# Substitutions in an antibody Fv against an Acidobacteriota DUF6916 protein

The target is a DUF6916 domain-containing protein from Acidobacteriota.

Target sequence: MMVASLTHNVFAELVNTKFRVQLDENKTGETELVEVSELLIFPHQEHFSIVFRGPNEMQLGQGMRRFEHDQMGDFDLFIVPIRQDEQGLYYEAVFNRFRGHDQERPVS

Starting Fv, with heavy (HC) and light (LC) chains each numbered sequentially: VH: QVQLVESGGGVVQPGRSLRLSCAASGFTSFARLAHWVRQAPGKGLEWVAVILIDGGMTSYIESVKGRFTISRDNSKNTLYLQMNSLRVEDTAVYYCALEFEYFGISSLNWGQGTLVTVSS VL: DVVMTQSPLSLAVTLGQPASISCRSTQSLLSDLGNILLNWFQQRPGQSPRRLIYKVSNRDSGVPDRFSGSESGTDFTLKISRVEAEDVGLYYCMQSFQFPHTFGQGTKVEIK

Predicted starting complex, target first:
């Protein structure tokens, strides 16, 4: 399975789908992608964030985690727990990307 | 309810500096972006600058790049606009605005504005 | 930069009658999430601006339901179904698709 690009448009299509996260060597947990922010488009950078919800009993700490998704394959994300409610514990990953063009076409 | 109060406006000569402040009070959780927007006398609205509350990324209109710096002090719940090398065309009422997102609902709160007049 | 063009720039309306303001962008404002990032602002005389509508048609809190927004491609419309005296002021469209955010020129609404 080819690893998909970790881009805003790919995640945007996969909101409300399930992502498996590695808990230890032989154990995975299930999360759901519940939020993808709007892409903030700056002249030289792009920014967005995504939020996963996992069960309250899963309790992942901040750190780099291996994710698996049927359409995206395997990839690593740095996640931070940001809130918790009766529905679960929420983890955020943040993406800051330079655009492929460091400057606008000549502003002069 | 969130309240925003701008201050620091005044009359200055070209080439001088001013620092605008925007003090936020009330419930400010979930603020995502902070903006400065200006309006020259008798003219329309012009977006000037933004700062991303988490992460500190900023952006400016071209006419103020290198002269204006948007910043924030979370401990004082205050947004700033440092305006250096002021020009006559910077004369305007300056508004701050906070943009909130909470469970997909967006809101935008504005201050009352502070007047900056740049003249000889 | 994305250019926003409003029409008309001035509009005189009889109290209780409908009003319509148009705005056109030089490019699509459609995000990857399927939202169109077009906003409408109101500025009453002597007051700061307030946002009325975001994402084409979502009214901000406290905005009366006589205000509505729609789109067709890159053409956008703000409608006031029955103009009231408090609706006098300036109206602006603004794109929030990319930075710098840009406003239209404004439309002055008056009661005739």
């Amino acid at each position: 399975m080819m690893v998909a690009s970790l881009t805003h448009n790919v995640f945007a299509e996969l909101v409300n789908t399930k992502f498996r996260v590695q808990l230890d060597e032989n154990k995975t947990g299930e999360t759901e992608l519940v939020e993808v922010s709007e892409l903030l488009i700056f002249p030289h950078q792009e920014h967005f964030s995504i939020v996963f919800r996992g069960p309250n009993e899963m309790q992942l700490g901040q750190g780099m985690r291996r994710f698996e998704h049927d359409q995206m394959g395997d990839f690593d994300l740095f996640i931070v727990p940001i809130r918790q409610d009766e529905q679960g514990l929420y983890y955020e990953a943040v993406f800051n990307r330079f655009r492929g063009h460091d400057q606008e076409r000549p502003v002069s | 309810q969130v309240q925003l109060v701008e201050s620091g406006g005044g009359v200055v000569q070209p080439g001088r500096s001013l620092r605008l402040s925007c003090a936020a009070s009330g419930f400010t959780s979930f603020a995502r972006l902070a903006h400065w927007v200006r309006q020259a006398p008798g003219k329309g609205l012009e977006w000037v600058a933004v700062i991303l509350i988490d992460g500190g990324m900023t952006s400016y209109i071209e006419s103020v790049k290198g002269r204006f710096t948007i910043s924030r002090d979370n401990s004082k719940n205050t947004l700033y606009l440092q305006m250096n090398s002021l020009r006559v065309e910077d004369t305007a009422v300056y508004y701050c605005a906070l943009e909130f997102e909470y469970f997909g609902i967006s809101s935008l709160n504005w201050g009352q504005g502070t007047l900056v007049t740049v003249s000889s | 930069d994305v250019v926003m063009t409003q029409s008309p720039l001035s509009l005189a309306v009889t109290l209780g009658q409908p009003a319509s303001i148009s705005c056109r962008s030089t490019q699509s404002l459609l995000s990857d999430l399927g939202n169109i990032l077009l906003n409408w602002f109101q500025q009453r005389p002597g007051q700061s601006p307030r946002r009325l509508i975001y994402k084409v048609s979502n009214r901000d809190s406290g905005v009366p339901d006589r205000f509505s927004g729609s789109e067709s491609g890159t053409d956008f419309t703000l409608k006031i179904s029955r103009v009231e005296a408090e609706d006098v002021g300036l109206y602006y469209c603004m794109q929030s698709f990319q930075f710098p955010h840009t406003f239209g020129q404004g439309t002055k609404v008056e009661i005739k």

All structures and effects on binding described here come from computed models of the complex, not from measurements.

## 1. LC Phe99Glu

With LC Phe99Glu in CDR-L3, the modelled interface deteriorates, and the starting Fv remains the parent. The phenylalanine lies against target Leu40 and Phe42. Glutamate keeps the main-chain hydrogen bond to target Ile41 and contacts Ile41 and Phe42, but loses Leu40. A carboxylate is probably a poor partner for this hydrophobic stretch, and new contacts between HC Glu101 and target Glu38 do not compensate.

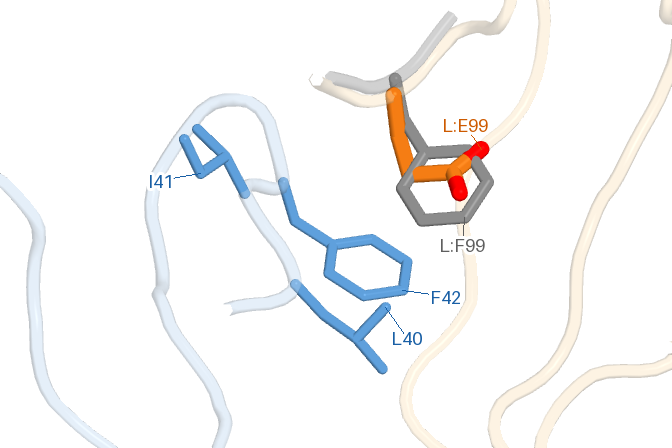
LC Phe99Glu, with the old side chain in gray, the new one in orange, and target Leu40, Ile41 and Phe42 in blue. Only one of the repeated predictions is pictured each time, with dashes for its possible hydrogen bonds; only those that persist from model to model count as bonds in the text.

## 2. LC Leu37Tyr

LC Leu37Tyr in CDR-L1 decreases predicted affinity and is not retained. Tyrosine preserves the leucine's contact with target Glu38 and adds a hydrogen bond to it. However, LC Ser31 loses its own bond to Glu38, while HC Glu101 bonds to the Glu38 backbone and brings a like charge close. The added bond may therefore only replace another, at the price of some repulsion.

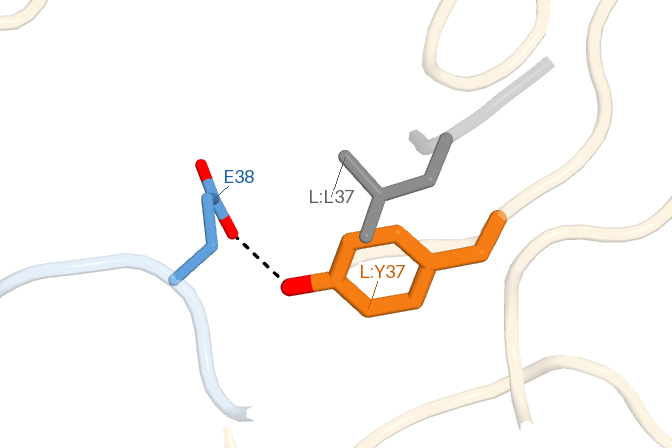
LC Leu37Tyr beside target Glu38.

## 3. LC Leu33Ser

LC Leu33Ser in CDR-L1 leaves predicted affinity about the same, so the parent stands. Leucine rests against target His8, Ala12, Val36 and Glu38, a patch that serine only grazes. Around target Glu38, contacts from LC Ser31 and LC Leu37 give way to ones from LC Lys55 and HC Glu101. This rearrangement may offset the loss of hydrophobic surface.

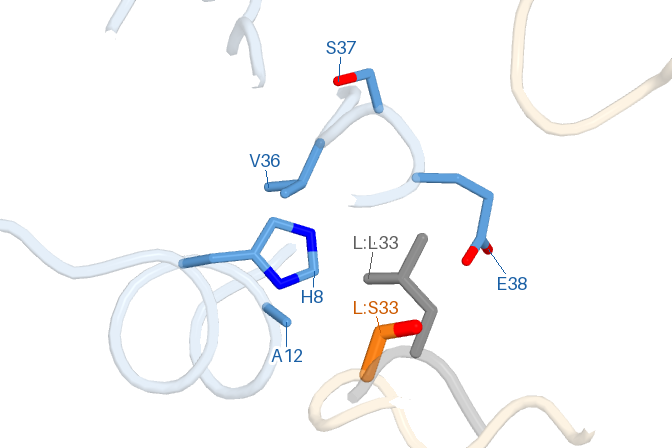
LC Leu33Ser with target His8, Ala12, Val36, Ser37 and Glu38.

## 4. HC Leu33Ile

The design carrying HC Leu33Ile in CDR-H1 is far less likely to bind, by the model, and is discarded. The parent's leucine contacts target Leu40. With isoleucine, the Fv cannot be placed reliably on the target, so there are no new contacts to interpret. Branching closer to the backbone may disturb the local fit, but this is conjecture.

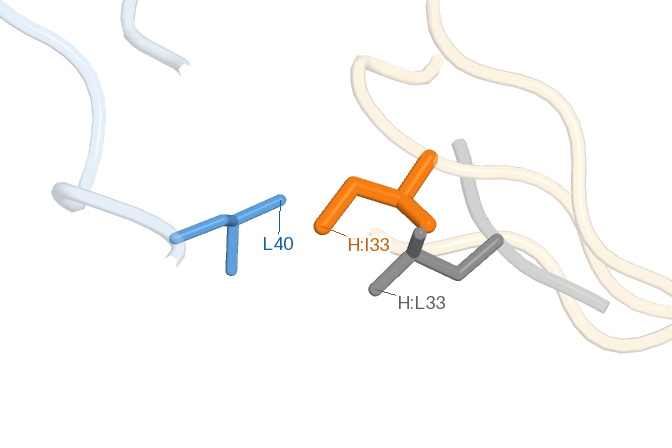
HC Leu33Ile near target Leu40.

## 5. HC Met57Gly

With HC Met57Gly in CDR-H2, the modelled interface improves, and this design becomes the parent. Methionine lies across target Phe42, Gln45 and His47, whereas glycine hydrogen-bonds to Gln45 through its backbone. Removing the side chain plausibly lets the loop settle closer.

Elsewhere, HC Leu52 reaches target Phe42, LC Leu33 reaches target Ser37, and the HC Gly104 backbone bonds to target Glu35. HC Ser59 leaves target Phe42, and LC Phe97 and Gln98 leave target Ile41, so the benefit may reflect a wider adjustment.

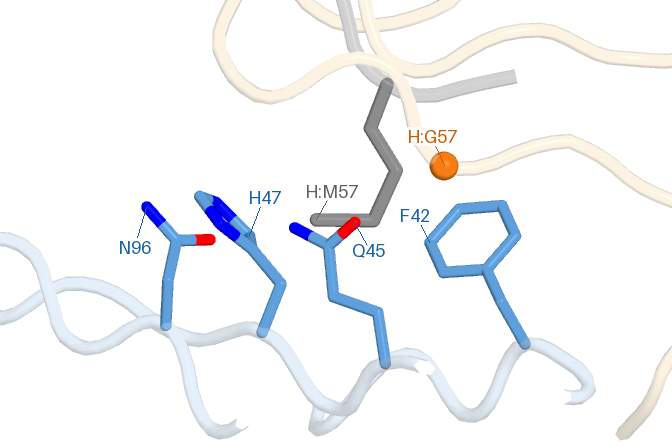
HC Met57Gly with target Phe42, Gln45, His47 and Asn96.

## 6. LC Leu33Gly

LC Leu33Gly is expected to hurt binding and is not carried forward. In the parent, leucine covers target His8, Ala12, Val36, Ser37 and Glu38. Glycine makes only faint contact with His8 and Glu38, and nothing is gained elsewhere. Since serine is tolerated in the earlier parent, lost bulk may be only part of the cause, with loop flexibility or the lack of compensating contacts also contributing.

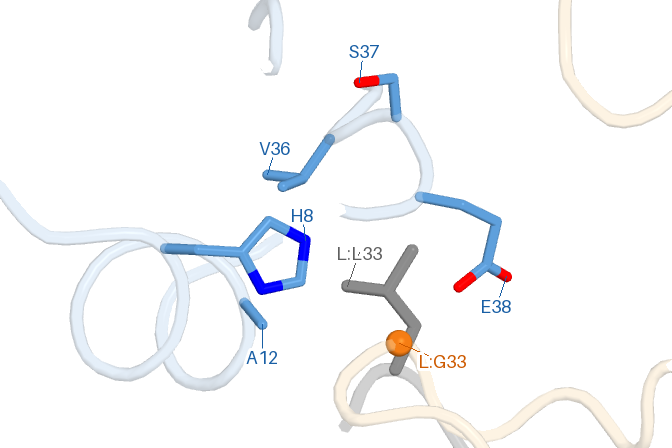
LC Leu33Gly with target His8, Ala12, Val36, Ser37 and Glu38.

## 7. HC Gly57Phe

After HC Gly57Phe, predicted affinity decreases sharply, and the parent keeps its glycine. The ring contacts target Phe42 and Gln45, but the backbone bond to Gln45 disappears. HC Leu52 also loses target Phe42, and HC Arg32 loses its bond to the target Glu38 backbone. Gains such as a bond from LC Asp32 to target His8 do not make up for this. Both methionine and phenylalanine fare worse than glycine, suggesting that bulk here obstructs a closer fit.

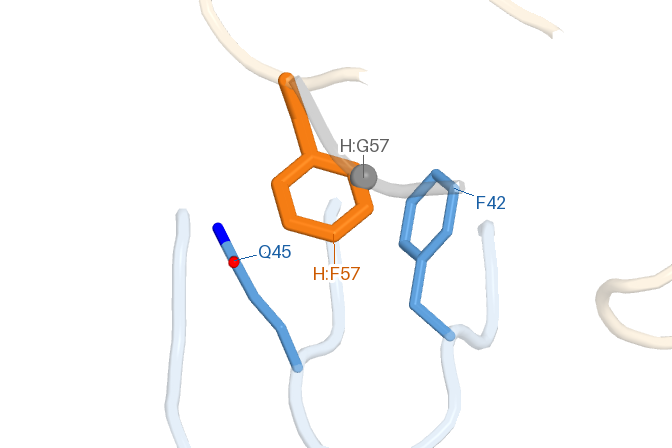
HC Gly57Phe beside target Phe42 and Gln45.

## 8. HC Leu52Ile

HC Leu52Ile in CDR-H2 makes the modelled interface deteriorate and is rejected. Both isomers contact target Phe42 and His47, so the direct contacts do not explain the difference. HC Val50 and Ser59 gain contact with target Phe42, but HC Asp54 comes close to the like-charged target Glu92, and LC Leu33 loses target Ser37. These indirect changes may account for the cost.

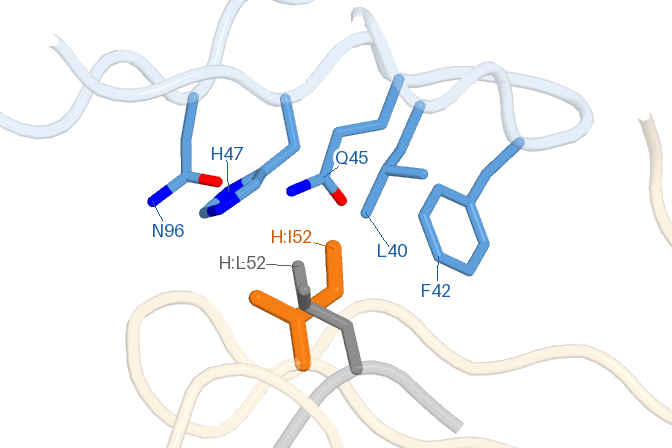
HC Leu52Ile among target Leu40, Phe42, Gln45, His47 and Asn96.

## 9. HC Tyr102Arg

With HC Tyr102Arg in CDR-H3, predicted affinity increases, and the substitution joins HC Met57Gly in the parent. Tyrosine leans on target Arg83, while arginine forms a salt bridge with target Glu92. HC Arg32 gains a hydrogen bond to target His47. The close approach of HC Glu101 to target Glu35 is relieved, although the HC Gly104 bond to Glu35 also goes. A positive charge probably complements this acidic part of the target better than a neutral ring.

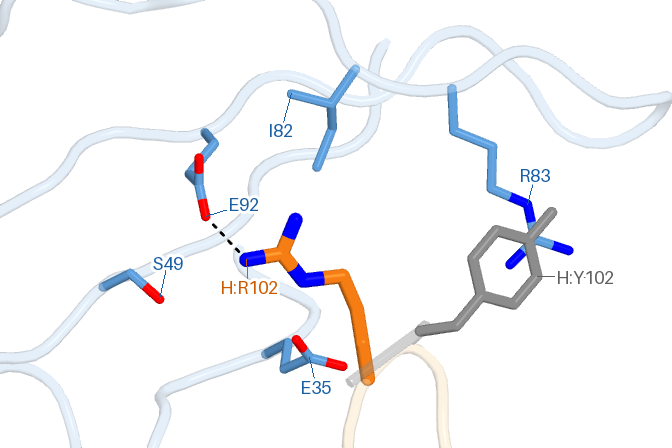
HC Tyr102Arg with target Glu35, Ser49, Ile82, Arg83 and Glu92.

## 10. HC Ser29Gly

HC Ser29Gly in CDR-H1 has no appreciable effect on the modelled interface and is not adopted. Neither residue makes a persistent contact with the target, which is consistent with the hydroxyl being dispensable.

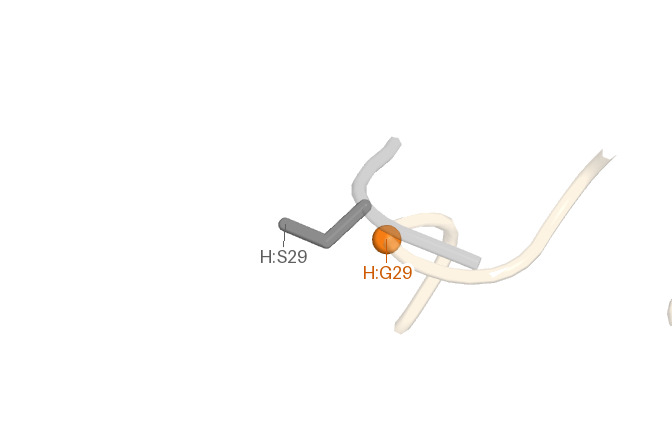
HC Ser29Gly, with no target residue close enough to be drawn.

## 11. LC Asp32Ser

The design with LC Asp32Ser in CDR-L1 is about as likely to bind as the parent, by the model, and does not replace it. In this parent, aspartate only skims target His8, Asn9 and Ala12. Serine forms a hydrogen bond to His8, but such a bond may offer little over one to water.

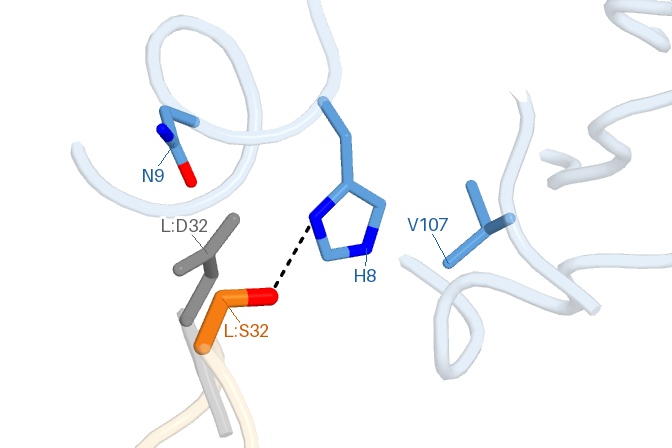
LC Asp32Ser near target His8, Asn9 and Val107.

## 12. LC Phe97Asp

LC Phe97Asp in CDR-L3 is expected neither to help nor to hurt, and the parent is kept. The phenylalanine no longer contacts target Ile41 as it does in the starting Fv, and aspartate finds no stable partner either. That probably explains why so large a chemical change is tolerated.

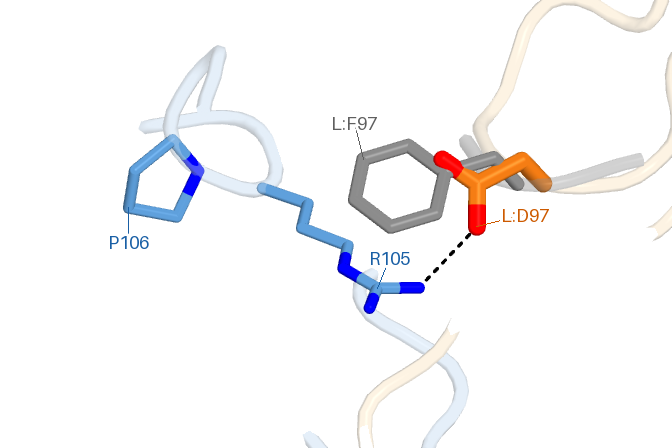
LC Phe97Asp with target Arg105 and Pro106.

## 13. HC Thr58Ser

With HC Thr58Ser in CDR-H2, predicted affinity is essentially unchanged, and threonine stays. Both residues merely brush target Phe42 and Pro43, so the threonine methyl group appears to contribute little.

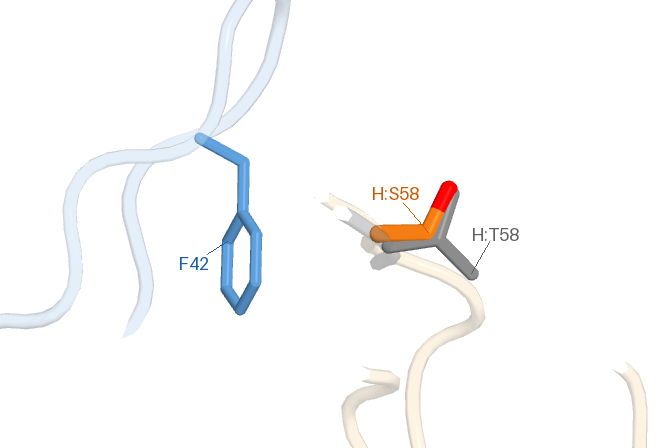
HC Thr58Ser near target Phe42.

## 14. HC Leu52Tyr

HC Leu52Tyr causes the modelled interface to deteriorate severely and is discarded. Tyrosine keeps target His47 but exchanges Phe42 for Leu40. HC Arg32 loses its own contact with target Leu40, along with its bonds to His47 and the Glu38 backbone. Renewed CDR-L3 contacts with target Ile41 do not compensate. The larger ring seems to displace the arginine. Together with the isoleucine result, this suggests a site sensitive to both size and shape.

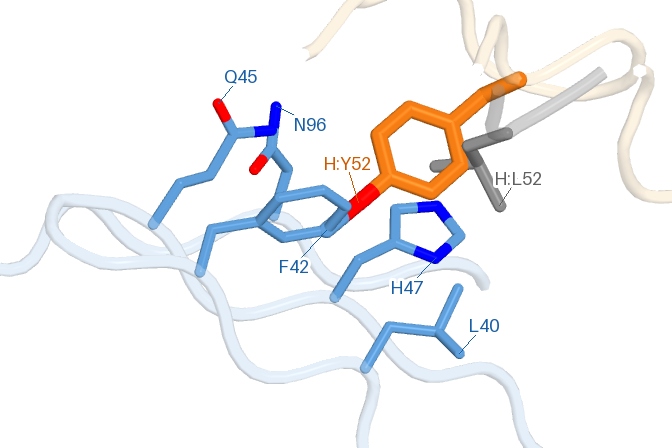
HC Leu52Tyr among target Leu40, Phe42, Gln45, His47 and Asn96.

## 15. LC Asp32Leu

LC Asp32Leu leaves predicted affinity level with that of the parent and is not retained. Leucine settles against target His8, which aspartate only grazes. Acidic, small polar and hydrophobic residues all fare alike here, suggesting that this position contributes little.

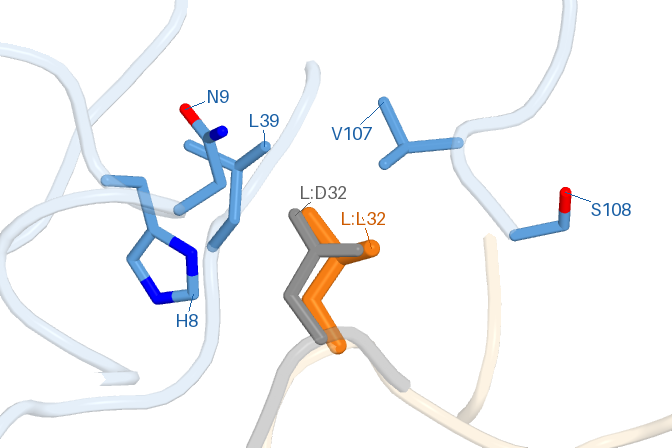
LC Asp32Leu with target His8, Asn9, Leu39, Val107 and Ser108.

## 16. LC Phe97Leu

With LC Phe97Leu, the modelled interface is neither better nor worse, and the parent stands. Like phenylalanine and aspartate, leucine has no lasting contact with the target, so hydrophobicity at this position appears to offer no advantage.

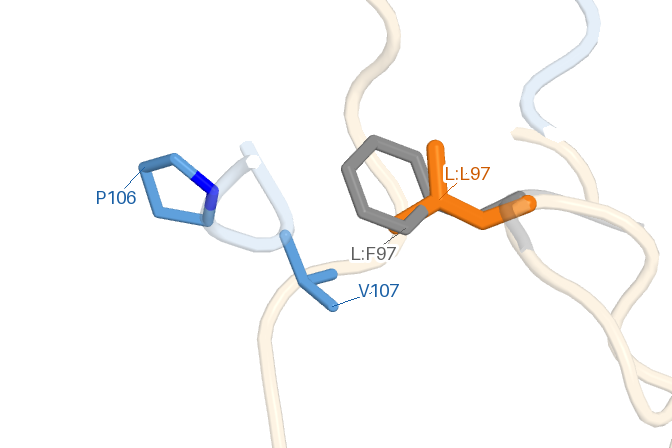
LC Phe97Leu with target Pro106 and Val107.

## 17. HC Arg32Asn

HC Arg32Asn in CDR-H1 is expected to hurt binding greatly, so arginine is kept. Arginine hydrogen-bonds to target Ser37, His47 and the Glu38 backbone while lying along Leu40. Asparagine holds none of these contacts, probably because it is too short. The Fv also shifts on the target: HC Gly57 loses its bond to target Gln45, and HC Phe103 leaves target Ile82. The arginine thus appears to help position the other heavy-chain loops.

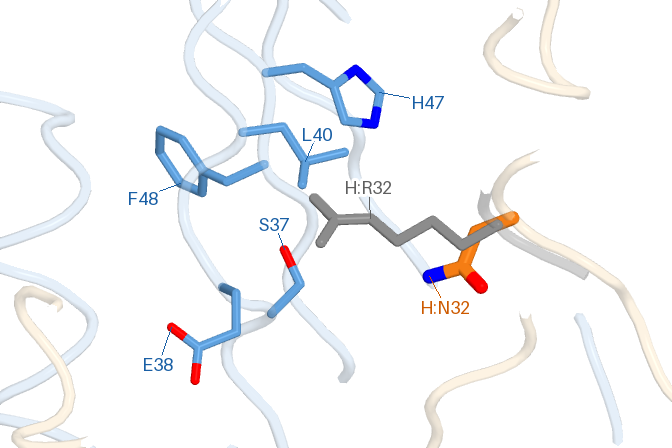
HC Arg32Asn with target Ser37, Glu38, Leu40, His47 and Phe48.

## 18. HC Asp54Asn

HC Asp54Asn in CDR-H2 makes binding no more or less likely, by the model, and is not adopted. Either residue has only marginal contact with target His47, and the charge seems unimportant in this parent.

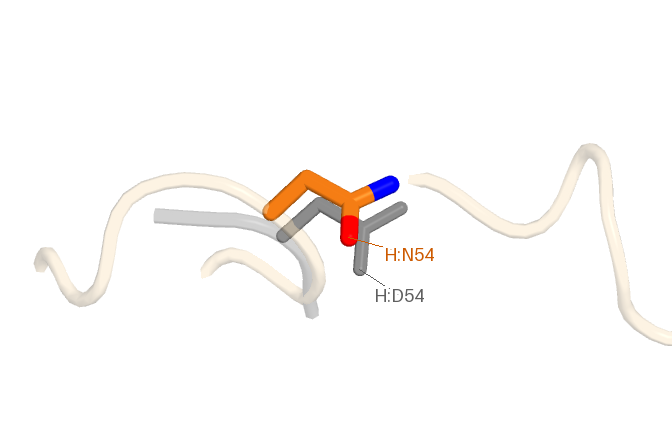
HC Asp54Asn, with no target residue near enough to be shown.

## Final design and target preferences

The best design carries HC Met57Gly and HC Tyr102Arg. Its interface is predicted with confidence and is far better, by the model, than that of the starting Fv.

Final sequence: VH: QVQLVESGGGVVQPGRSLRLSCAASGFTSFARLAHWVRQAPGKGLEWVAVILIDGGGTSYIESVKGRFTISRDNSKNTLYLQMNSLRVEDTAVYYCALEFERFGISSLNWGQGTLVTVSS VL: DVVMTQSPLSLAVTLGQPASISCRSTQSLLSDLGNILLNWFQQRPGQSPRRLIYKVSNRDSGVPDRFSGSESGTDFTLKISRVEAEDVGLYYCMQSFQFPHTFGQGTKVEIK

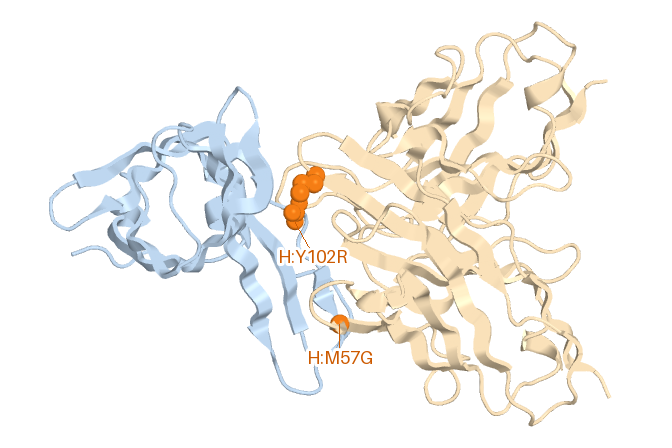
The final complex, with the target in pale blue, the Fv in pale orange and the side chains that differ from the start as orange spheres.

The predictions favor a binder built around the target stretch from Glu35 to His47. HC position 32 calls for a long hydrogen-bond donor, as arginine spans target Ser37, Glu38, Leu40 and His47. Leucine is preferred at HC 33, against target Leu40, and at HC 52, against target Phe42 and His47. Glycine suits HC 57, where the backbone bonds to target Gln45, and a positive side chain suits HC 102, opposite target Glu92. HC Phe103 contacts target Ile82, Arg83 and Tyr90, though no substitution tests it.

On the light chain, the models favor phenylalanine over glutamate at position 99, facing target Leu40, Ile41 and Phe42. LC Ser31, Asn35 and Leu37 surround target Glu38, and LC 33 accepts leucine or, in the starting Fv, serine. HC 29, 54 and 58 and LC 32 and 97 tolerate the substitutions tried without benefiting from them.

The predictions argue against shortening HC Arg32, adding bulk at HC 57, or placing tyrosine at HC 52 or LC 37. They also disfavor glycine at LC 33, an acid at LC 99, and even the seemingly conservative change from leucine to isoleucine at HC 33 or 52.